# Shaping a minibinder for a dehydratase domain

A tryptophan sits in a short helix of the target, a polyketide synthase dehydratase domain-containing protein from Actinoalloteichus. The site runs from there across an alanine-rich helix to the edge of a β-sheet. All structures and outcomes here are computed, and none is a laboratory measurement.

Target sequence: WLQPTGLSGNPGRLGLEASEHPLLGAVLGLAGSGDLALTGRVSLDSWPWLADHQVLGSVLVPGAALADLALYAGQQSGCPVLEELTLEAPLVLRENEKPTVQIVVEAGEDSGRSTINIHSRRTGDDDWVRHATGVLA

Starting binder, 70 residues: RRYREFADRAAEAIAEGRMRVKIRARDFASDAYLLEFFEEVLRSLLRQGLYEDAEAKTRAFLEYLRRRRQ

Backbone model:
Amino acid sequence: WLQPTGLSGNPGRLGLEASEHPLLGAVLGLAGSGDLALTGRVSLDSWPWLADHQVLGSVLVPGAALADLALYAGQQSGCPVLEELTLEAPLVLRENEKPTVQIVVEAGEDSGRSTINIHSRRTGDDDWVRHATGVLA
Amino acid sequence: RRYREFADRAAEAIAEGRMRVKIRARDFASDAYLLEFFEEVLRSLLRQGLYEDAEAKTRAFLEYLRRRRQ
Repeated sequence: WLQPTGLSGNPGRLGLEASEHPLLGAVLGLAGSGDLALTGRVSLDSWPWLADHQVLGSVLVPGAALADLALYAGQQSGCPVLEELTLEAPLVLRENEKPTVQIVVEAGEDSGRSTINIHSRRTGDDDWVRHATGVLA
Repeated sequence: RRYREFADRAAEAIAEGRMRVKIRARDFASDAYLLEFFEEVLRSLLRQGLYEDAEAKTRAFLEYLRRRRQ
């Protein structure tokens, strides 16, 4: 059974918590592991101010936005300090695209430290692209 | 305007000790992304008068670039 990905409305109907971050829609805690997943769709239709950030003619999600997402995820997971962030592939936004952004915070066995990964996947793609990794404390 | 808010919040996090910045790039193509990040945050720190943080961030970034050229 696949849940429809185009559900509009309240994430609470799906057992998810709403996110207060402008780029995210929902927050989900994973059973057993204590890991946290944060997800949302990013588009130039919903966030036209991102169109002002262009590098070589391409609209990119700013590196500072990735850092801000990591700090937010850290707050949600009890690790409010961002100790490391590695920027990888840029997240390019094109008109009429609504890539899904997924942030996963994996709670470590060591108290107070977590790893974070930021991925996106375009509609119709099978593979996720990693845009950043980091360490939260 | 609104995307600058991300750099402003990052600069605030640096000043408050919530971001201890070992920000790196994985390969050469990511260096442009890293430079853009550094420039936006540095401008925000300077605009907010956080000159000691701006100096520390600049020194760390120059050291990163020097090591990367080896």

The binder's first helix lies against that tryptophan, Trp49, its strand pairs with the target's Leu85 and Leu87, and its second helix reaches the target's His53. Edits are always to the binder, and each trial builds on the current lead, initially the starting design.

## 1. A10V

Ala10, in the binder's first helix, has no steady contact with the target. Is A10V positive, negative or null for predicted affinity?

Positive, most likely, and this becomes the current lead. Val10 rests against the target's Ala67 and Asp68, so its extra methyl groups probably fill a gap between the helices.

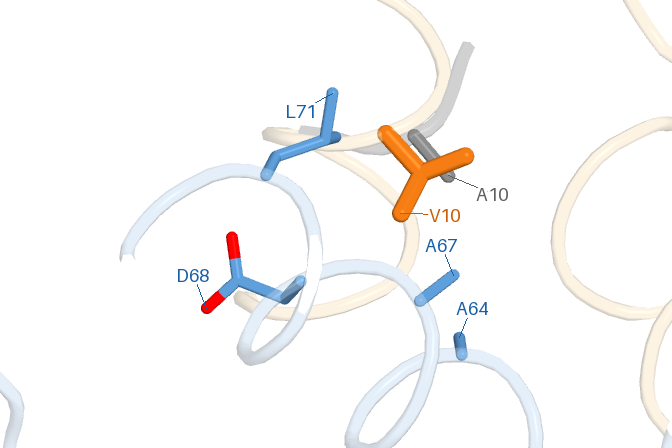
A10V near the target's Ala64, Ala67, Asp68 and Leu71, with the old side chain gray, the new one orange and target residues blue. Throughout, dashed lines are the polar contacts of just the one model drawn; the discussion ignores those that don't recur across predictions.

## 2. R1L, Y3S, F6Y and A13Y

At the binder's N-terminal end, Arg1 grazes the target's Trp49, and Tyr3 meets Trp49, Asp52, His53 and Pro62. Binder Phe6 lies against the target's Leu23, Trp49, Ala64, Ala65 and Asp68, and binder Ala13 against Leu71. Does this variant retain less predicted affinity than the current lead?

Yes, it retains less and is dropped. Tyr6 keeps the same neighbors, and Leu1 and Tyr13 add hydrogen bonds, but Ser3 reaches only the target's Pro62. Losing the ring at position 3 may outweigh the additions, though no edit is isolated.

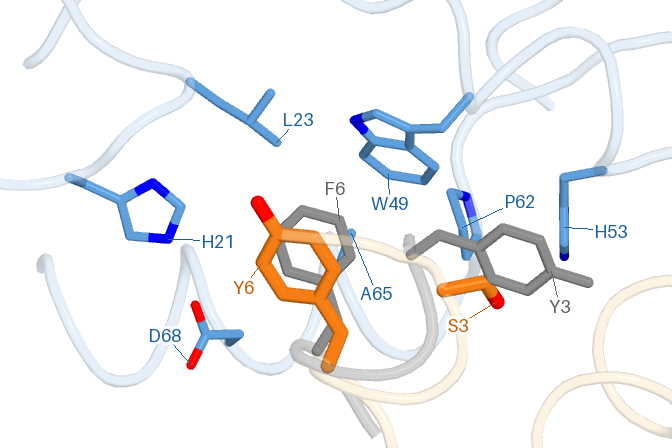
F6Y and Y3S near the target's Leu23, Trp49, His53, Pro62 and Asp68.

## 3. Y3T and E36Y

Binder Tyr3 spans the target's Trp49, Asp52, His53 and Pro62. Glu36, in the binder's second helix, touches the target's Val55 and hydrogen-bonds to His53 and the Gly63 backbone. Should I expect these edits to boost binding?

No, expect a decline, so the current lead stays. Thr3 keeps the target's Trp49 and Pro62, and Tyr36 keeps only Val55. Both let go of His53, which plausibly explains the loss.

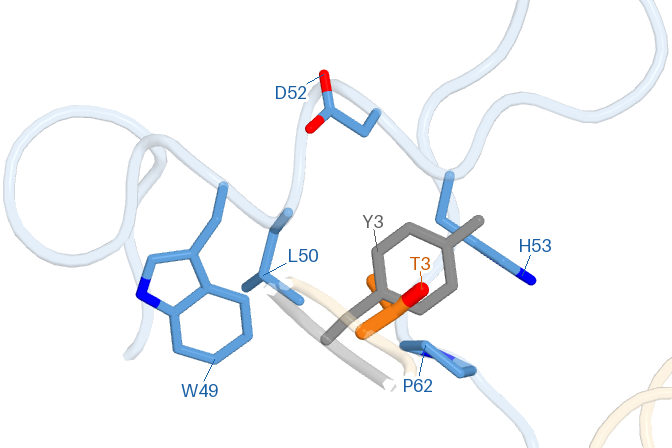
Y3T near the target's Trp49, Asp52, His53 and Pro62.

## 4. Y3L and F6L

The binder's Tyr3 and Phe6 both press their rings against the target's Trp49 and its neighbors. How does a pair of leucines rate for predicted affinity?

Strongly negative, most likely, and neither is kept. The binder no longer settles into a reliable position, so there are no new contacts to interpret. Leucine is hydrophobic too, which suggests that ring size and shape matter here.

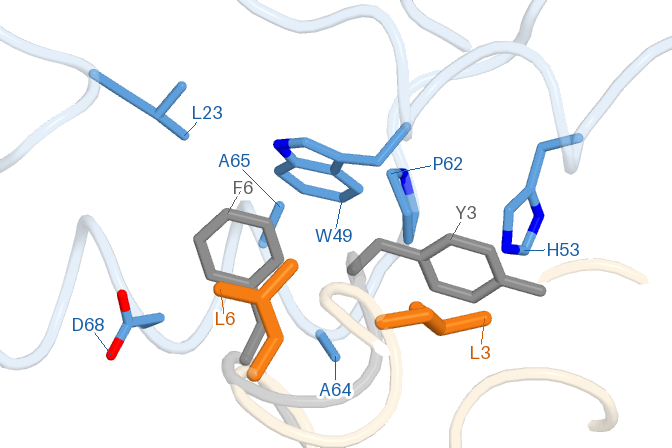
F6L and Y3L near the target's Leu23, Trp49, His53, Pro62 and Asp68.

## 5. A7G

Ala7, in the binder's first helix, only brushes the target's Ala64. Does the A7G variant hold less predicted affinity than the current lead?

Yes, it holds less, and alanine stays. Gly7 brushes the same residue, so contacts do not explain the result. Glycine's flexibility may destabilize the helix.

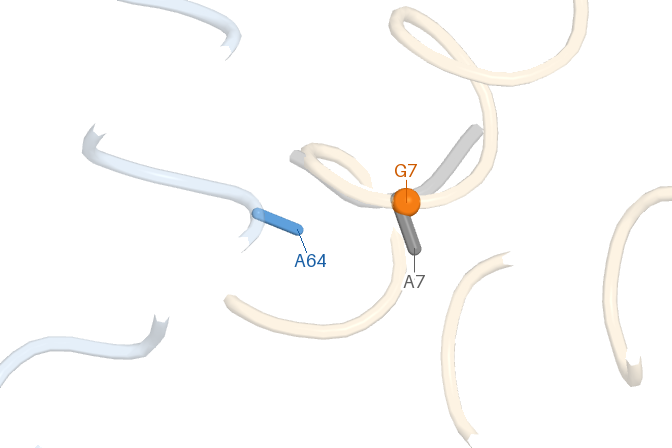
A7G beside the target's Ala64.

## 6. V21Y and S44A

Binder Val21, in a loop, lightly touches the target's Glu83, while Ser44, in the second helix, has no lasting target contact. Should I expect a boost in binding?

Yes, a boost is likely, and both edits enter the current lead. Neither new residue holds a target contact. Elsewhere, binder Met19 gains the target's Leu71 and binder Arg20 loses a salt bridge to Glu83. The cause is unclear, but may lie in the binder's own fold.

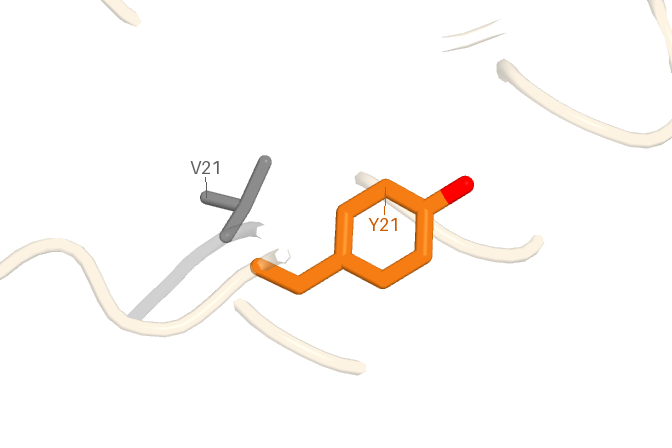
V21Y, with no target residue close enough to be drawn.

## 7. R18S and L34F

The binder's loop residue Arg18 shares a backbone hydrogen bond with the target's Leu82, and its helical Leu34 leans on the target's Leu87. Is this pair positive, negative or null for predicted affinity?

Negative, most likely, so it is set aside. Ser18 preserves the backbone bond, while Phe34 makes only glancing contact with Leu87. The ring may fit poorly there, though the lost arginine could also matter.

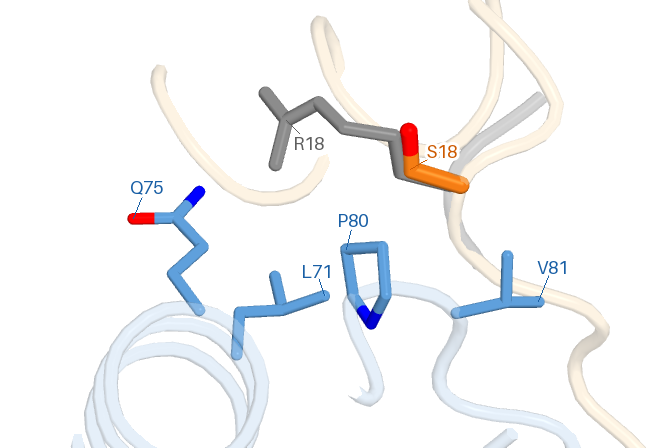
R18S near the target's Leu71, Gln75, Pro80 and Val81.

## 8. F6L and K22Y

Binder Phe6 sits between the target's Leu23, Trp49 and alanine-rich helix. Binder Lys22, just before the strand, lies along the target's Glu84 and bonds backbone to backbone with Leu85. Does the variant retain less predicted affinity?

Yes, far less, and the current lead is unchanged. Leu6 loses the target's Leu23 and Ala64, and Tyr22 loses the backbone bond. Both ends of the interface seem to loosen, so either edit could be responsible.

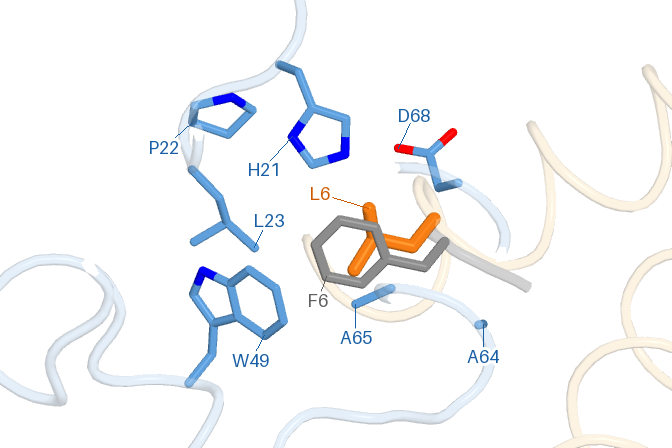
F6L near the target's Leu23, Trp49, Ala64, Ala65 and Asp68.

## 9. R26D and E36D

Binder Arg26, just past the strand, forms a salt bridge with the target's Glu88 but sits near the like-charged Arg130. Binder Glu36 hydrogen-bonds to the target's His53 and Gly63. Should I expect two aspartates to boost binding?

Yes, a boost is likely, and both are carried forward. Asp26 gains a backbone bond to the target's Leu87 and avoids repulsion from Arg130, although it now faces Glu88 with a like charge. Asp36 still holds His53. Better strand pairing may contribute, but the edits cannot be separated.

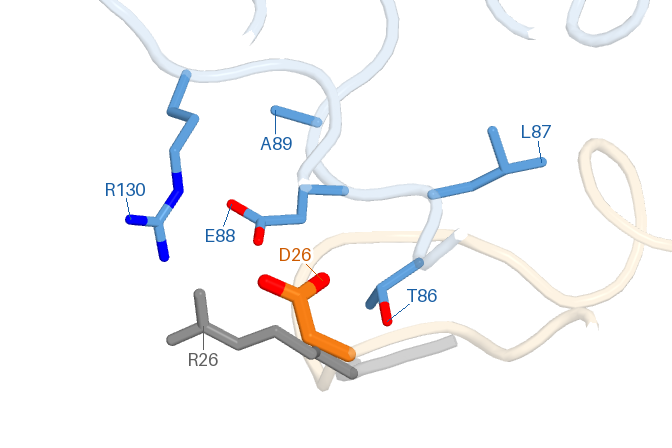
R26D near the target's Leu87, Glu88 and Arg130.

## 10. Y3D and F37M

Binder Tyr3 covers the target's Trp49, Asp52, His53 and Pro62. From the binder's second helix, Phe37 covers the target's Gly63, Ala64, Ala67 and Leu87. How do these edits rate for predicted affinity?

Strongly negative, most likely, and both are discarded. Asp3 retains only Trp49, Met37 only Gly63 and Ala64, and binder Asp36 loses its bond to His53. The smaller side chains probably leave hydrophobic surface uncovered.

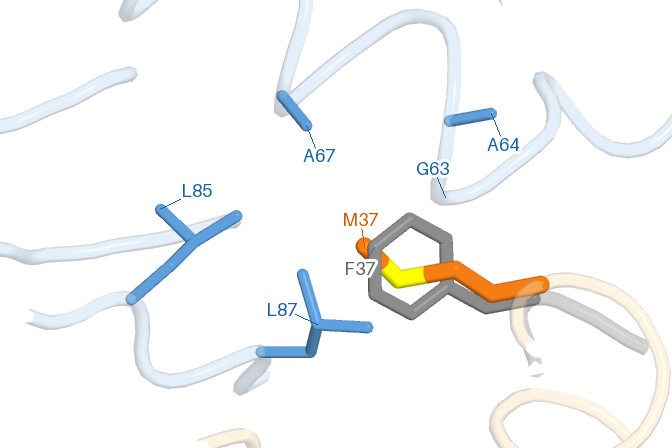
F37M near the target's Gly63, Ala64, Ala67, Leu85 and Leu87.

## 11. V10F and A29L

Binder Val10 nestles against the target's Ala67 and Asp68, and the binder's loop residue Ala29 touches the target's Glu88. Does the bulkier variant hold less predicted affinity?

Yes, much less, so the current lead stands. Phe10 meets the target's Ala64, Ala67 and Leu71, and Leu29 spreads from Leu87 to Pro90, while binder Tyr33 loses Gly63. The broader contacts do not explain the decline, though added bulk might shift the binder's seating.

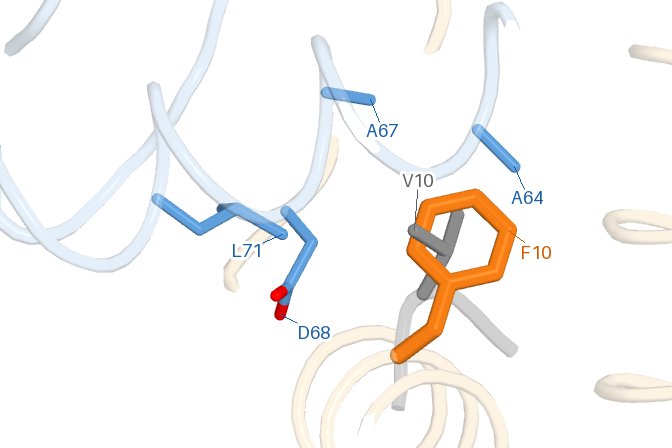
V10F near the target's Ala64, Ala67, Asp68 and Leu71.

## 12. F6L and R24F

Binder Phe6 lies beside the target's Leu23 and Trp49. Arg24, in the binder's strand, touches the target's Thr86 and makes backbone bonds to Leu85 and Leu87. Should I expect these edits to boost binding?

No, expect a steep decline, and neither is kept. Phe24 preserves the strand pairing and adds the target's Glu84, while Leu6 again loses Leu23 and Ala64. That makes F6L the likelier cause.

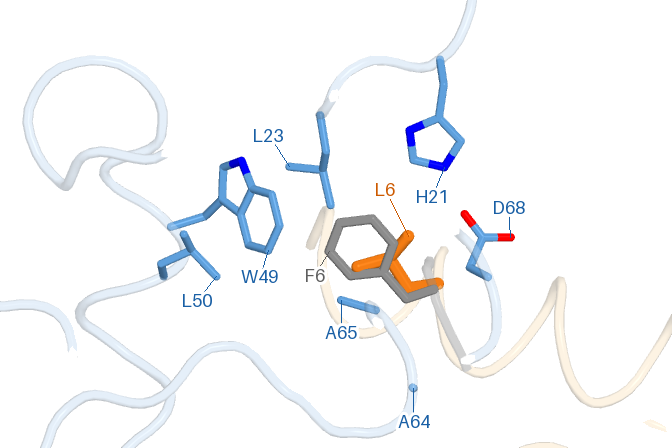
F6L near the target's Leu23, Trp49, Leu50, Ala64 and Asp68.

## 13. R2Y, F6L, A25Q and L34F

In the binder, Arg2 skims the target's Trp49 and Phe6 is seated against it. Binder Ala25 skims the target's Thr86 and Leu87, and Leu34 also brushes Leu87. Is this set positive, negative or null for predicted affinity?

Strongly negative, most likely, leaving the current lead in place. Tyr2 reaches the target's Pro22, Leu23 and Trp49, but Leu6 loses Leu23 and Ala64. Gln25 and Phe34 have no steady contact, and binder Lys22 and Asp26 lose their backbone bonds. The new ring apparently cannot offset these losses.

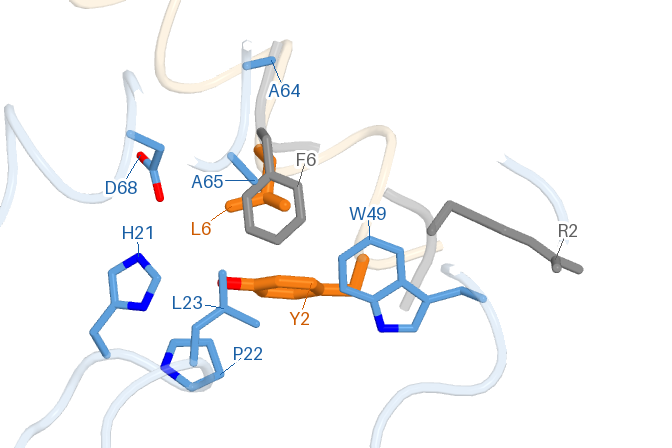
F6L and R2Y near the target's Pro22, Leu23, Trp49 and Asp68.

## 14. Y3W, E5R, D26K and S30V

Binder Tyr3 meets the target's Trp49, Asp52, His53 and Pro62, and binder Asp26 bonds to the Leu87 backbone beside the like-charged Glu88. The binder's Glu5 and Ser30 make no steady contact. Does this variant retain less predicted affinity?

No, it holds more and becomes the current lead. Trp3 sets a larger ring against the same residues, and Lys26 keeps the backbone bond while forming a salt bridge with Glu88. Val30 grazes the target from Leu87 to Pro90, and Arg5 stays clear. The ring and the salt bridge are plausible contributors, but neither is tested alone.

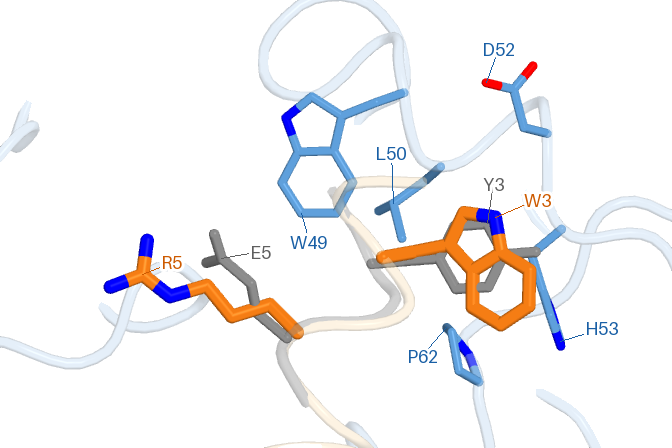
Y3W and E5R near the target's Trp49, Asp52, His53 and Pro62.

## 15. M19V

Met19, in the loop after the binder's first helix, bridges the target's Ala67 and Leu82. Should I expect M19V to boost binding?

No, expect a decline, so methionine stays. Val19 touches the target's Leu71 instead. Its short, branched side chain probably cannot span the gap between helix and strand.

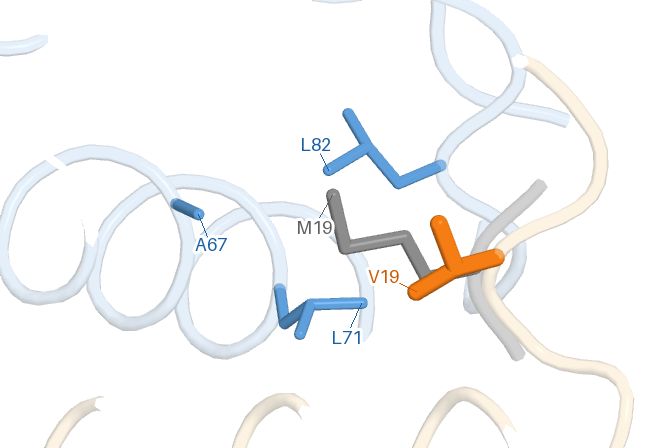
M19V near the target's Ala67, Leu71 and Leu82.

## 16. F6L and D36V

Binder Phe6 contacts the target's Leu23, Trp49, Ala64, Ala65 and Asp68, while binder Asp36 hydrogen-bonds to His53 and touches Val55. How does this pair rate for predicted affinity?

Strongly negative, most likely, and it is dropped. Leu6 misses the target's Leu23, and Val36 keeps Val55 but has no polar side chain to offer His53. Both losses probably matter.

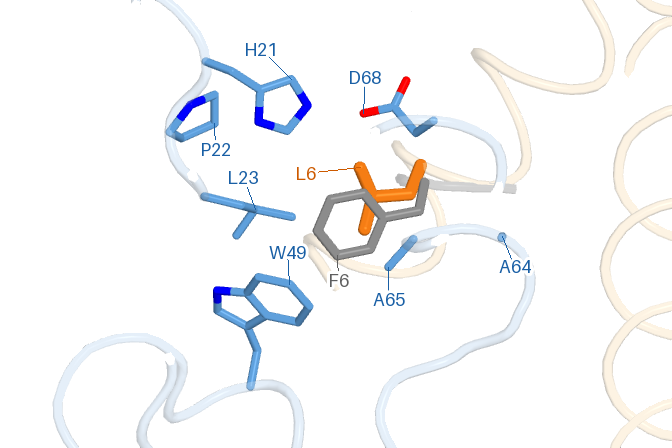
F6L near the target's Pro22, Leu23, Trp49, Ala65 and Asp68.

## 17. F6K and R9Y

Binder Phe6 covers the target's Leu23 and Trp49, and binder Arg9, a helical turn away, forms a salt bridge with the target's Asp68. Does the variant hold less predicted affinity?

Yes, far less, and neither edit is kept. Lys6 takes over the salt bridge but abandons Leu23 and Trp49, while Tyr9 scarcely reaches Asp68. A relocated charge pair seems a poor substitute for aromatic packing.

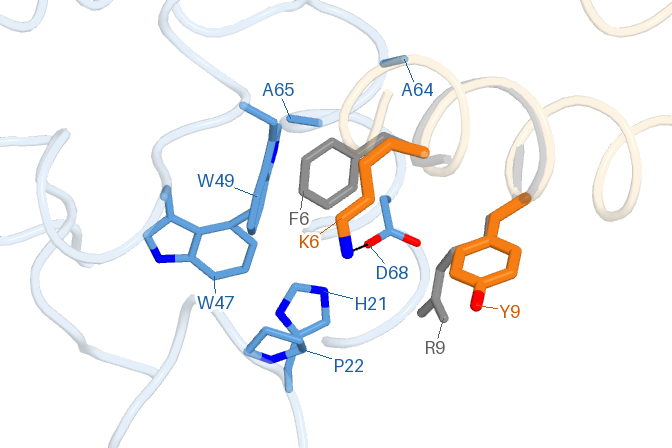
F6K and R9Y near the target's Trp49, Ala64, Ala65 and Asp68.

## The final design

The best design overall comes from trial 14 and carries Y3W, E5R, A10V, V21Y, D26K (arginine at the start), S30V, E36D and S44A. It is predicted to bind far better than the starting design, with a confidently modelled interface.

Final binder: RRWRRFADRVAEAIAEGRMRYKIRAKDFAVDAYLLDFFEEVLRALLRQGLYEDAEAKTRAFLEYLRRRRQ

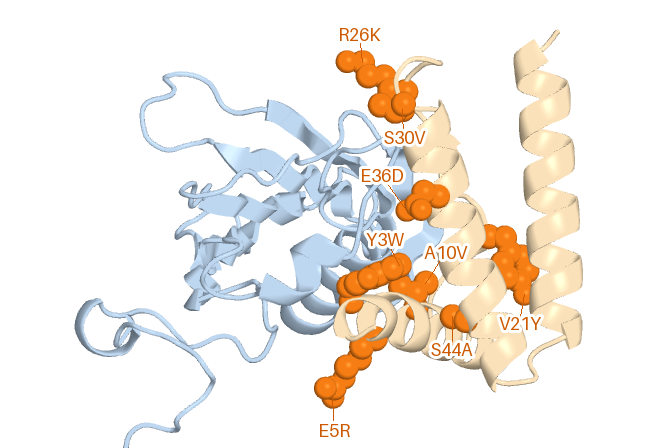
The final complex, with the target pale blue, the binder pale orange and side chains that differ from the start as orange spheres.

## What does this target want from a binder?

The predictions favor aromatic rings at binder positions 3 and 6, around the target's Trp49: tryptophan or tyrosine at 3 and phenylalanine at 6. Every variant with a non-aromatic residue at either position fares worse, although each carries other edits too.

Along the target's alanine-rich helix, they favor a compact valine at binder position 10 and a long methionine at 19, each supported by a single-edit trial. The final design also keeps Arg9 paired with the target's Asp68, and the rings of Tyr33 and Phe37 over Gly63 and Leu87. Tyr33 is never varied.

At the sheet edge, the favored designs preserve backbone bonds to the target's Leu82, Leu85 and Leu87. Aspartate and lysine each appear at binder position 26 in an improved design, so that backbone bond may matter more than charge. At binder position 36, the predictions favor an acidic side chain that hydrogen-bonds to the target's His53.

They disfavor glycine at binder position 7 and valine at 19. With less certainty, they also disfavor phenylalanine at 10 or 34, and tyrosine or valine at 36.